Student: The target is immunity protein Imm1 from Kribbella solani: MTFTISAYFGSDGYEMPVETEAGVSNFIAHLLAEAKKDADNNLAALYINERPKNERGLPDHEIRVGINPKLSAAALGFTDVDGSFYAQGKRDGDADVPYFSEGHDESFPPDSVVTVELIRKAIMEMLTTGKRATDVNWKSVY

The starting nanobody, numbered sequentially along its chain, is: QVQLVETGGGLVQPGGSLRLSCTASGFTGRFSTFTWYRQAPGKQRELVAVIRVAIDIANYTDSVRGRFTISRDNTKNMVYLQMNSLKPEDTAVYYCNVGRSSSWGQGTQVTVSS

In silico complex, binder last:
Amino acid sequence: MTFTISAYFGSDGYEMPVETEAGVSNFIAHLLAEAKKDADNNLAALYINERPKNERGLPDHEIRVGINPKLSAAALGFTDVDGSFYAQGKRDGDADVPYFSEGHDESFPPDSVVTVELIRKAIMEMLTTGKRATDVNWKSVY
Amino acid sequence: QVQLVETGGGLVQPGGSLRLSCTASGFTGRFSTFTWYRQAPGKQRELVAVIRVAIDIANYTDSVRGRFTISRDNTKNMVYLQMNSLKPEDTAVYYCNVGRSSSWGQGTQVTVSS
Repeated sequence: MTFTISAYFGSDGYEMPVETEAGVSNFIAHLLAEAKKDADNNLAALYINERPKNERGLPDHEIRVGINPKLSAAALGFTDVDGSFYAQGKRDGDADVPYFSEGHDESFPPDSVVTVELIRKAIMEMLTTGKRATDVNWKSVY
Repeated sequence: QVQLVETGGGLVQPGGSLRLSCTASGFTGRFSTFTWYRQAPGKQRELVAVIRVAIDIANYTDSVRGRFTISRDNTKNMVYLQMNSLKPEDTAVYYCNVGRSSSWGQGTQVTVSS
């Protein structure tokens, strides 16, 4: 792996390093376990550490991963200066699919339901390239 | 928990400018998205602009890119939409939201008319 990722869960600023295939598996298992324990902590933010920061010291991108076991749903998002995108997957009715970060609702479009395996493969690609994964059917949120 | 109040709408001539404000009471998340939507009469609510809090990066729909600027006040839970070069097609009720919440404010009317 050429790059490293820092993963943040929606409580207390807990940070998990994600640097290897085993690290990706641990991240997914941890997010799922937290989502089962606390419905308000089922959406994580991930950042590729080696990418440049803006003038305010903030990342130039953001990866979002959500796992909602109650709805049998998972989601993958990517935002940078080029746009805000989500991985298009299965449609779950006409309503947005809810995820939670820091006790507030965060939702993805109705056609955003993907598999955990798709998410794993996308993170593995980004650990290799430092760029938005290409083996994902990205749709613009906007 | 999150309460949203939109202000700053009004009547303006084509080519004019308005600045909308949104107060988001009860918001505490650094990993959230603030969003401006608009709804014209007889149409569905549509997304206009977003800003991701953690990275301070804004995105816009094509119809407003280059004319509208979303921003926020880092010291307050306030979000703004600066609207320049307004067109009659921008006439709508404008709403802010956080996290794609189902809770909506009353919105603020923007009318662009000659």

Tutor: All structures and binding outcomes here are computed, not measured.

Student: What do the binder mutations G29→S and F31→Y do?

Tutor: Predicted affinity rises, and this variant becomes the template for further mutations. In CDR1, G29 only grazes target E102, whereas serine hydrogen-bonds to it. Y31 keeps target A45 but exchanges Y8, Y47 and E102 for G10. The new bond plausibly helps, though neither mutation is tested alone.

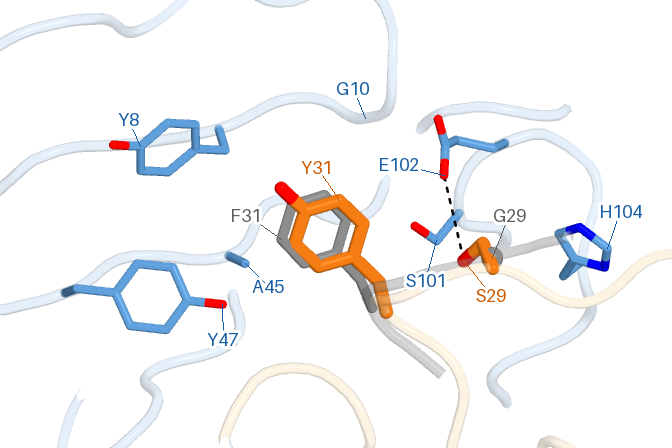
G29→S and F31→Y, with old side chains gray, new ones orange, and target residues, including G10, A45 and E102, blue. In every panel, a dashed line is a polar contact in that particular model; the discussion ignores those that don't recur across predictions.

Student: And T28→H, next door?

Tutor: The modelled interaction gets weaker, so T28 stays. Its backbone hydrogen-bonds to target H104; histidine loses that bond and only brushes target E102. Binder F27 also loses its bond to H104, suggesting that the larger ring displaces the loop.

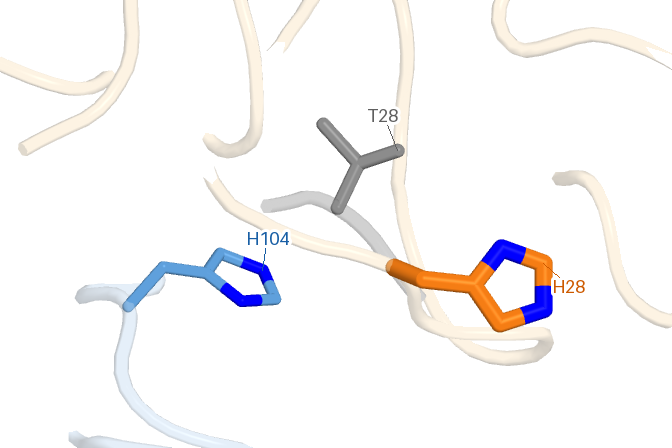
T28→H beside target H104.

Student: What about V50→S with V98→R?

Tutor: Predicted binding is reduced. In CDR2, V50 rests against target Y142, which serine hardly reaches. In CDR3, arginine replaces a faint contact with target D105 by a hydrogen bond to H104. That gain may not repay the lost nonpolar contact with the tyrosine ring.

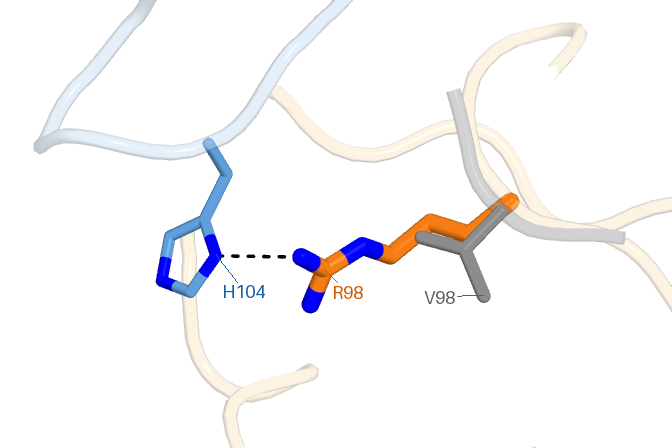
V98→R beside target H104.

Student: How do F27→Y and I57→V fare?

Tutor: Predicted affinity falls sharply. I57 lies against target D60, D80 and V81, while the shorter valine reaches only V81. Y27 retains the backbone bond to target H104 but loses phenylalanine's packing there. Both mutations are conservative, yet either could be costly.

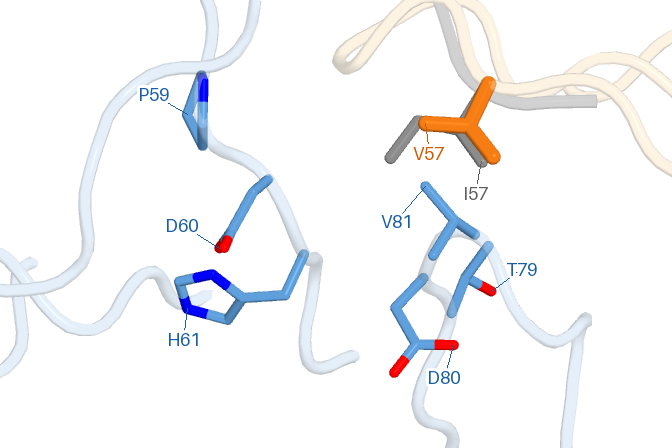
I57→V with target D60, D80 and V81.

Student: What happens with R100→I and S101→D in CDR3?

Tutor: They are predicted to destabilize the complex greatly. R100 forms a salt bridge with target D96 and touches S107 and P109; isoleucine gives these up for P98 and D105. Binder D101, like the serine, only skims target D105. Removing a positive charge and adding a negative one probably suits this acidic patch poorly.

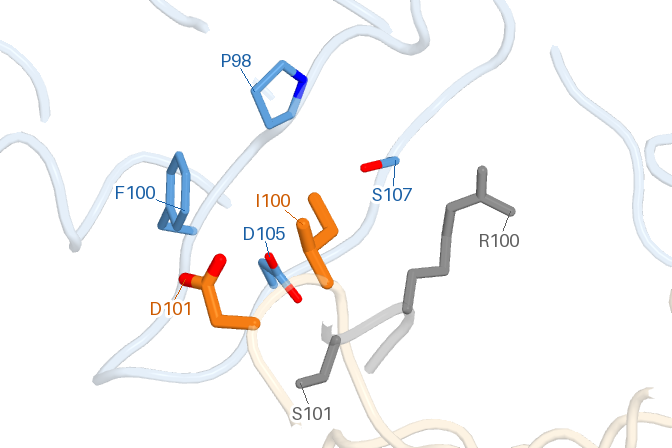
R100→I and S101→D near target P98, D105 and S107, with the old binder overlaid on the new pose.

Student: And V50→L alone?

Tutor: Predicted binding is improved, and L50 joins the template. Leucine keeps valine's contact with target Y142, adds a backbone hydrogen bond to it, and reaches S84. Together with the serine variant, this suggests that the site rewards a nonpolar side chain with more reach.

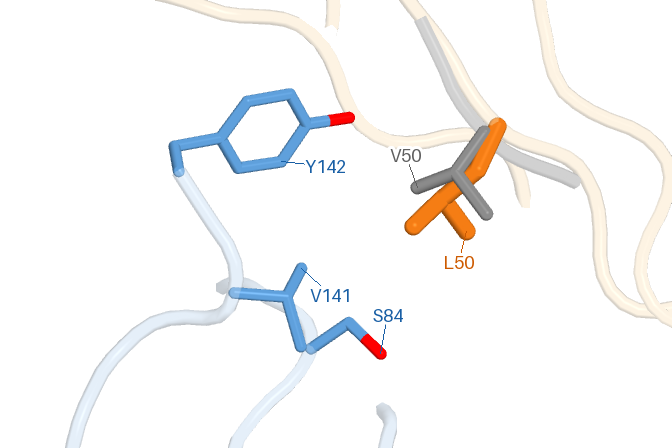
V50→L with target S84, V141 and Y142.

Student: What comes of R52→Y plus S101→Y?

Tutor: The modelled interaction gets much weaker. R52 in CDR2 forms salt bridges with target E62 and E106, which tyrosine cannot replace, although it hydrogen-bonds to S84. Binder S101 bonds to target D105 in this template, and Y101 loses that bond. The whole binder also shifts, making the causes hard to separate.

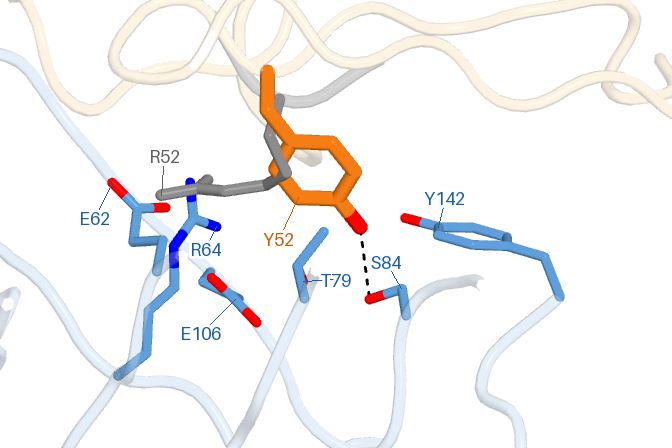
R52→Y among target E62, R64, S84 and E106.

Student: How about T28→Y and I55→L?

Tutor: This pair is expected to reduce affinity substantially. Position 28 has only marginal contact with target H104 either way, and leucine in CDR2 meets target P59, H61, E62 and T79 just as isoleucine does. Some packing disappears elsewhere, but the local contacts don't explain the drop.

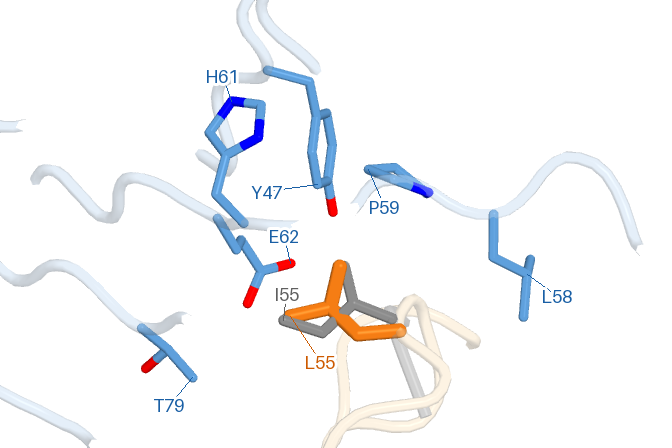
I55→L with target P59, H61, E62 and T79.

Student: And Y31→E with I57→W?

Tutor: Predicted binding is greatly reduced. Y31 sits against target A45 and E102; glutamate keeps A45 but brings a negative charge close to E102. Tryptophan trades isoleucine's packing for target T79, G83 and S84, plus a bond to the D80 backbone. The binder shifts, and both repulsion and bulk may contribute.

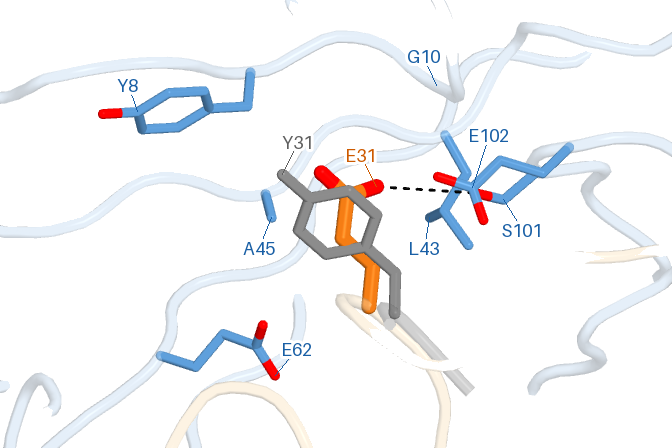
Y31→E near target A45 and E102.

Student: What do V98→I and S101→F give?

Tutor: A large fall in predicted affinity. I98 loses valine's already faint contact with target D105. Phenylalanine touches target F100 and D105 but cannot supply serine's hydrogen bond. The backbone bond between binder G99 and target S107 also goes, so the added bulk may unseat CDR3.

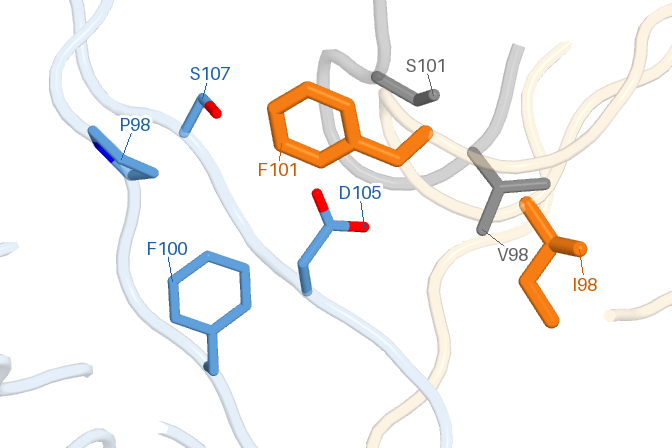
V98→I and S101→F with target F100, D105 and S107.

Student: What about F27→H with D56→E?

Tutor: Predicted binding is essentially unchanged, and the template stays. In CDR2, glutamate preserves aspartate's salt bridge with target R56 and also reaches L58. H27 keeps the backbone bond to target H104 but no longer nestles against it. The effects may cancel, or both may be small.

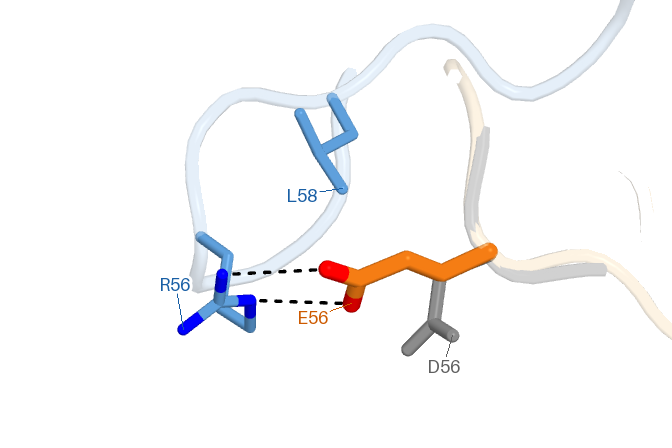
D56→E with target R56 and L58.

Student: And T28→S with S32→F?

Tutor: The modelled interaction weakens markedly. S28 loses threonine's slight contact with target H104. S32 only grazes target E106, whereas phenylalanine leans on H104. Binder F27 and T33 lose their backbone bonds to target H104 and E106 respectively, perhaps because the ring crowds CDR1.

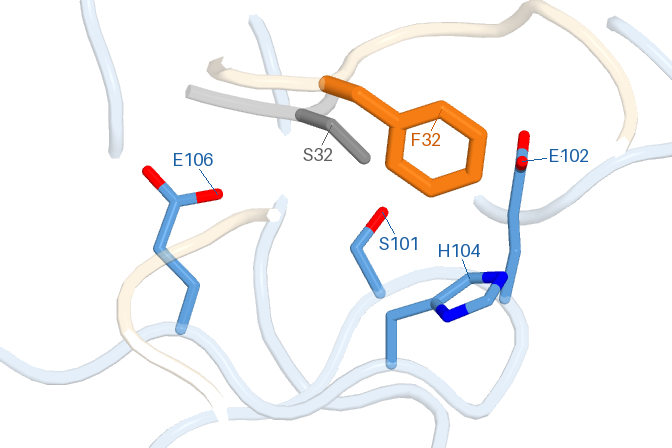
S32→F near target H104 and E106.

Student: What does R52→S do by itself?

Tutor: It is predicted to destabilize the complex. Serine loses the salt bridges to target E62 and E106 and scarcely reaches T79, while binder T33 loses its bonds to E106. Arginine therefore seems worth keeping despite the nearby positive charge of target R64.

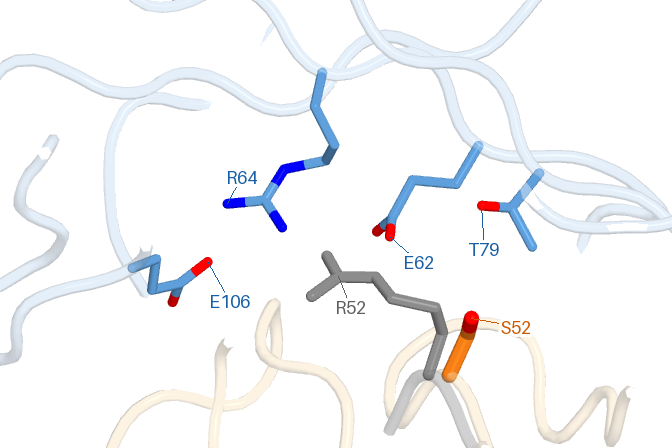
R52→S with target E62, R64, T79 and E106.

Student: How do F27→T and G99→H turn out?

Tutor: Predicted affinity falls steeply. T27 keeps only the backbone bond to target H104. Histidine touches target H104 and E106 but loses glycine's backbone pairing with S107. Having no side chain may be what lets G99 approach so closely.

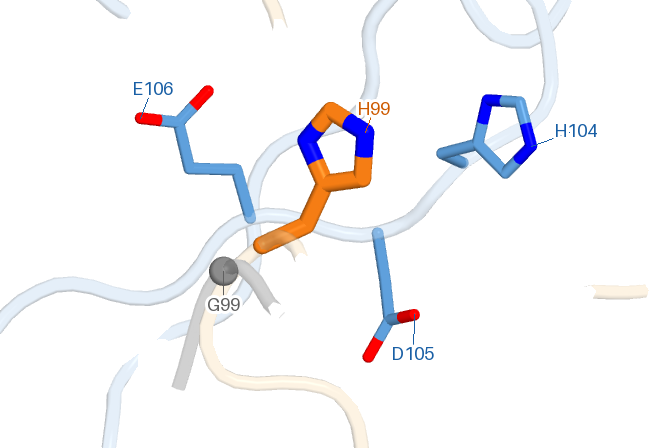
G99→H with target H104, D105 and E106.

Student: What about S32→G with D56→E?

Tutor: These are expected to enhance affinity, and both enter the template. E56 again keeps target R56 and adds L58. Glycine, like serine, hardly contacts target E106, but binder T28 and R30 gain hydrogen bonds to target H104 and E102 respectively, while binder F27 loses its own. Glycine may let CDR1 settle differently, though neither mutation is isolated.

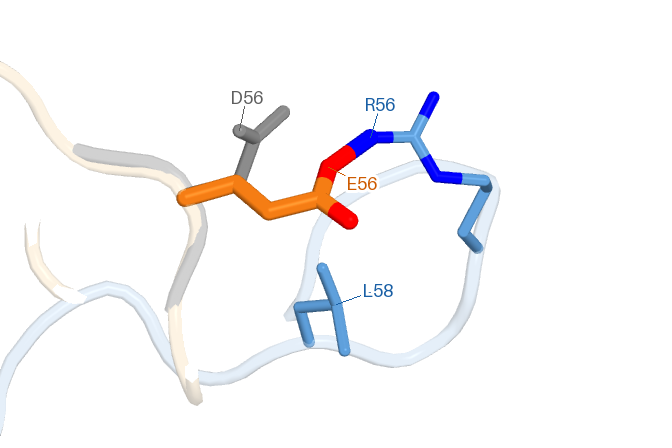
D56→E beside target R56 and L58.

Student: And Y31→L with S101→K?

Tutor: Predicted binding is strongly reduced. Leucine keeps target A45 but loses E102. Lysine exchanges serine's bond to target D105 for a salt bridge with D96, and binder F27 and T28 lose contacts with target H104. The new charge pair apparently cannot offset these losses.

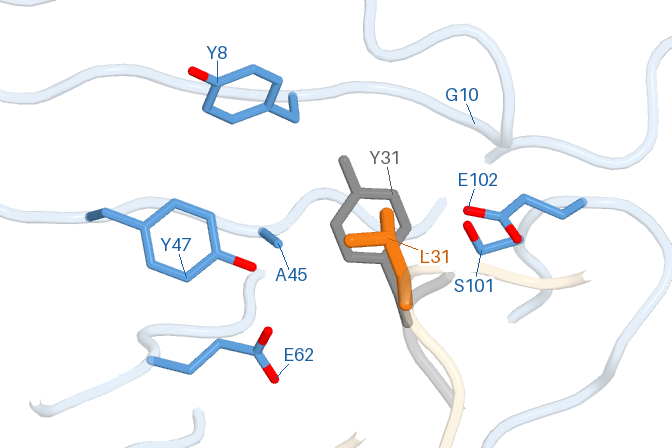
Y31→L near target A45 and E102.

Student: Which design comes out best overall?

Tutor: The one carrying G29→S, F31→Y, S32→G, V50→L and D56→E, whose predicted binding is greatly improved over the start, with a confidently modelled interface: QVQLVETGGGLVQPGGSLRLSCTASGFTSRYGTFTWYRQAPGKQRELVALIRVAIEIANYTDSVRGRFTISRDNTKNMVYLQMNSLKPEDTAVYYCNVGRSSSWGQGTQVTVSS

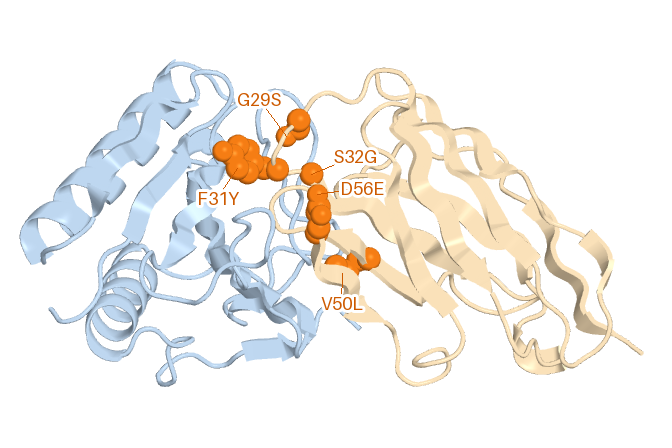
The final complex, with the target pale blue, the binder pale orange, and side chains that differ from the start as orange spheres.

Student: So what does this target want from a binder?

Tutor: The predictions favor matched charges: binder R52 against target E62 and E106, R100 against target D96, and an acid at 56 against target R56. They also favor closely fitted nonpolar side chains in CDR2, with leucine at 50 on target Y142 and isoleucines at 55 and 57 around target P59 and V81.

Along target E102 to S107, small residues and hydrogen bonds seem preferred: binder T28, S29, T33 and S101, with glycines at 32 and 99. The binder's aromatic F27 and Y31 supply packing beside them.

The predictions argue against removing either arginine, shortening 50 or 57, placing an acid at 31, or adding bulk at 28, 32, 57, 99 or 101. Most of those warnings come from paired mutations, so the evidence is most direct for T28, L50 and R52.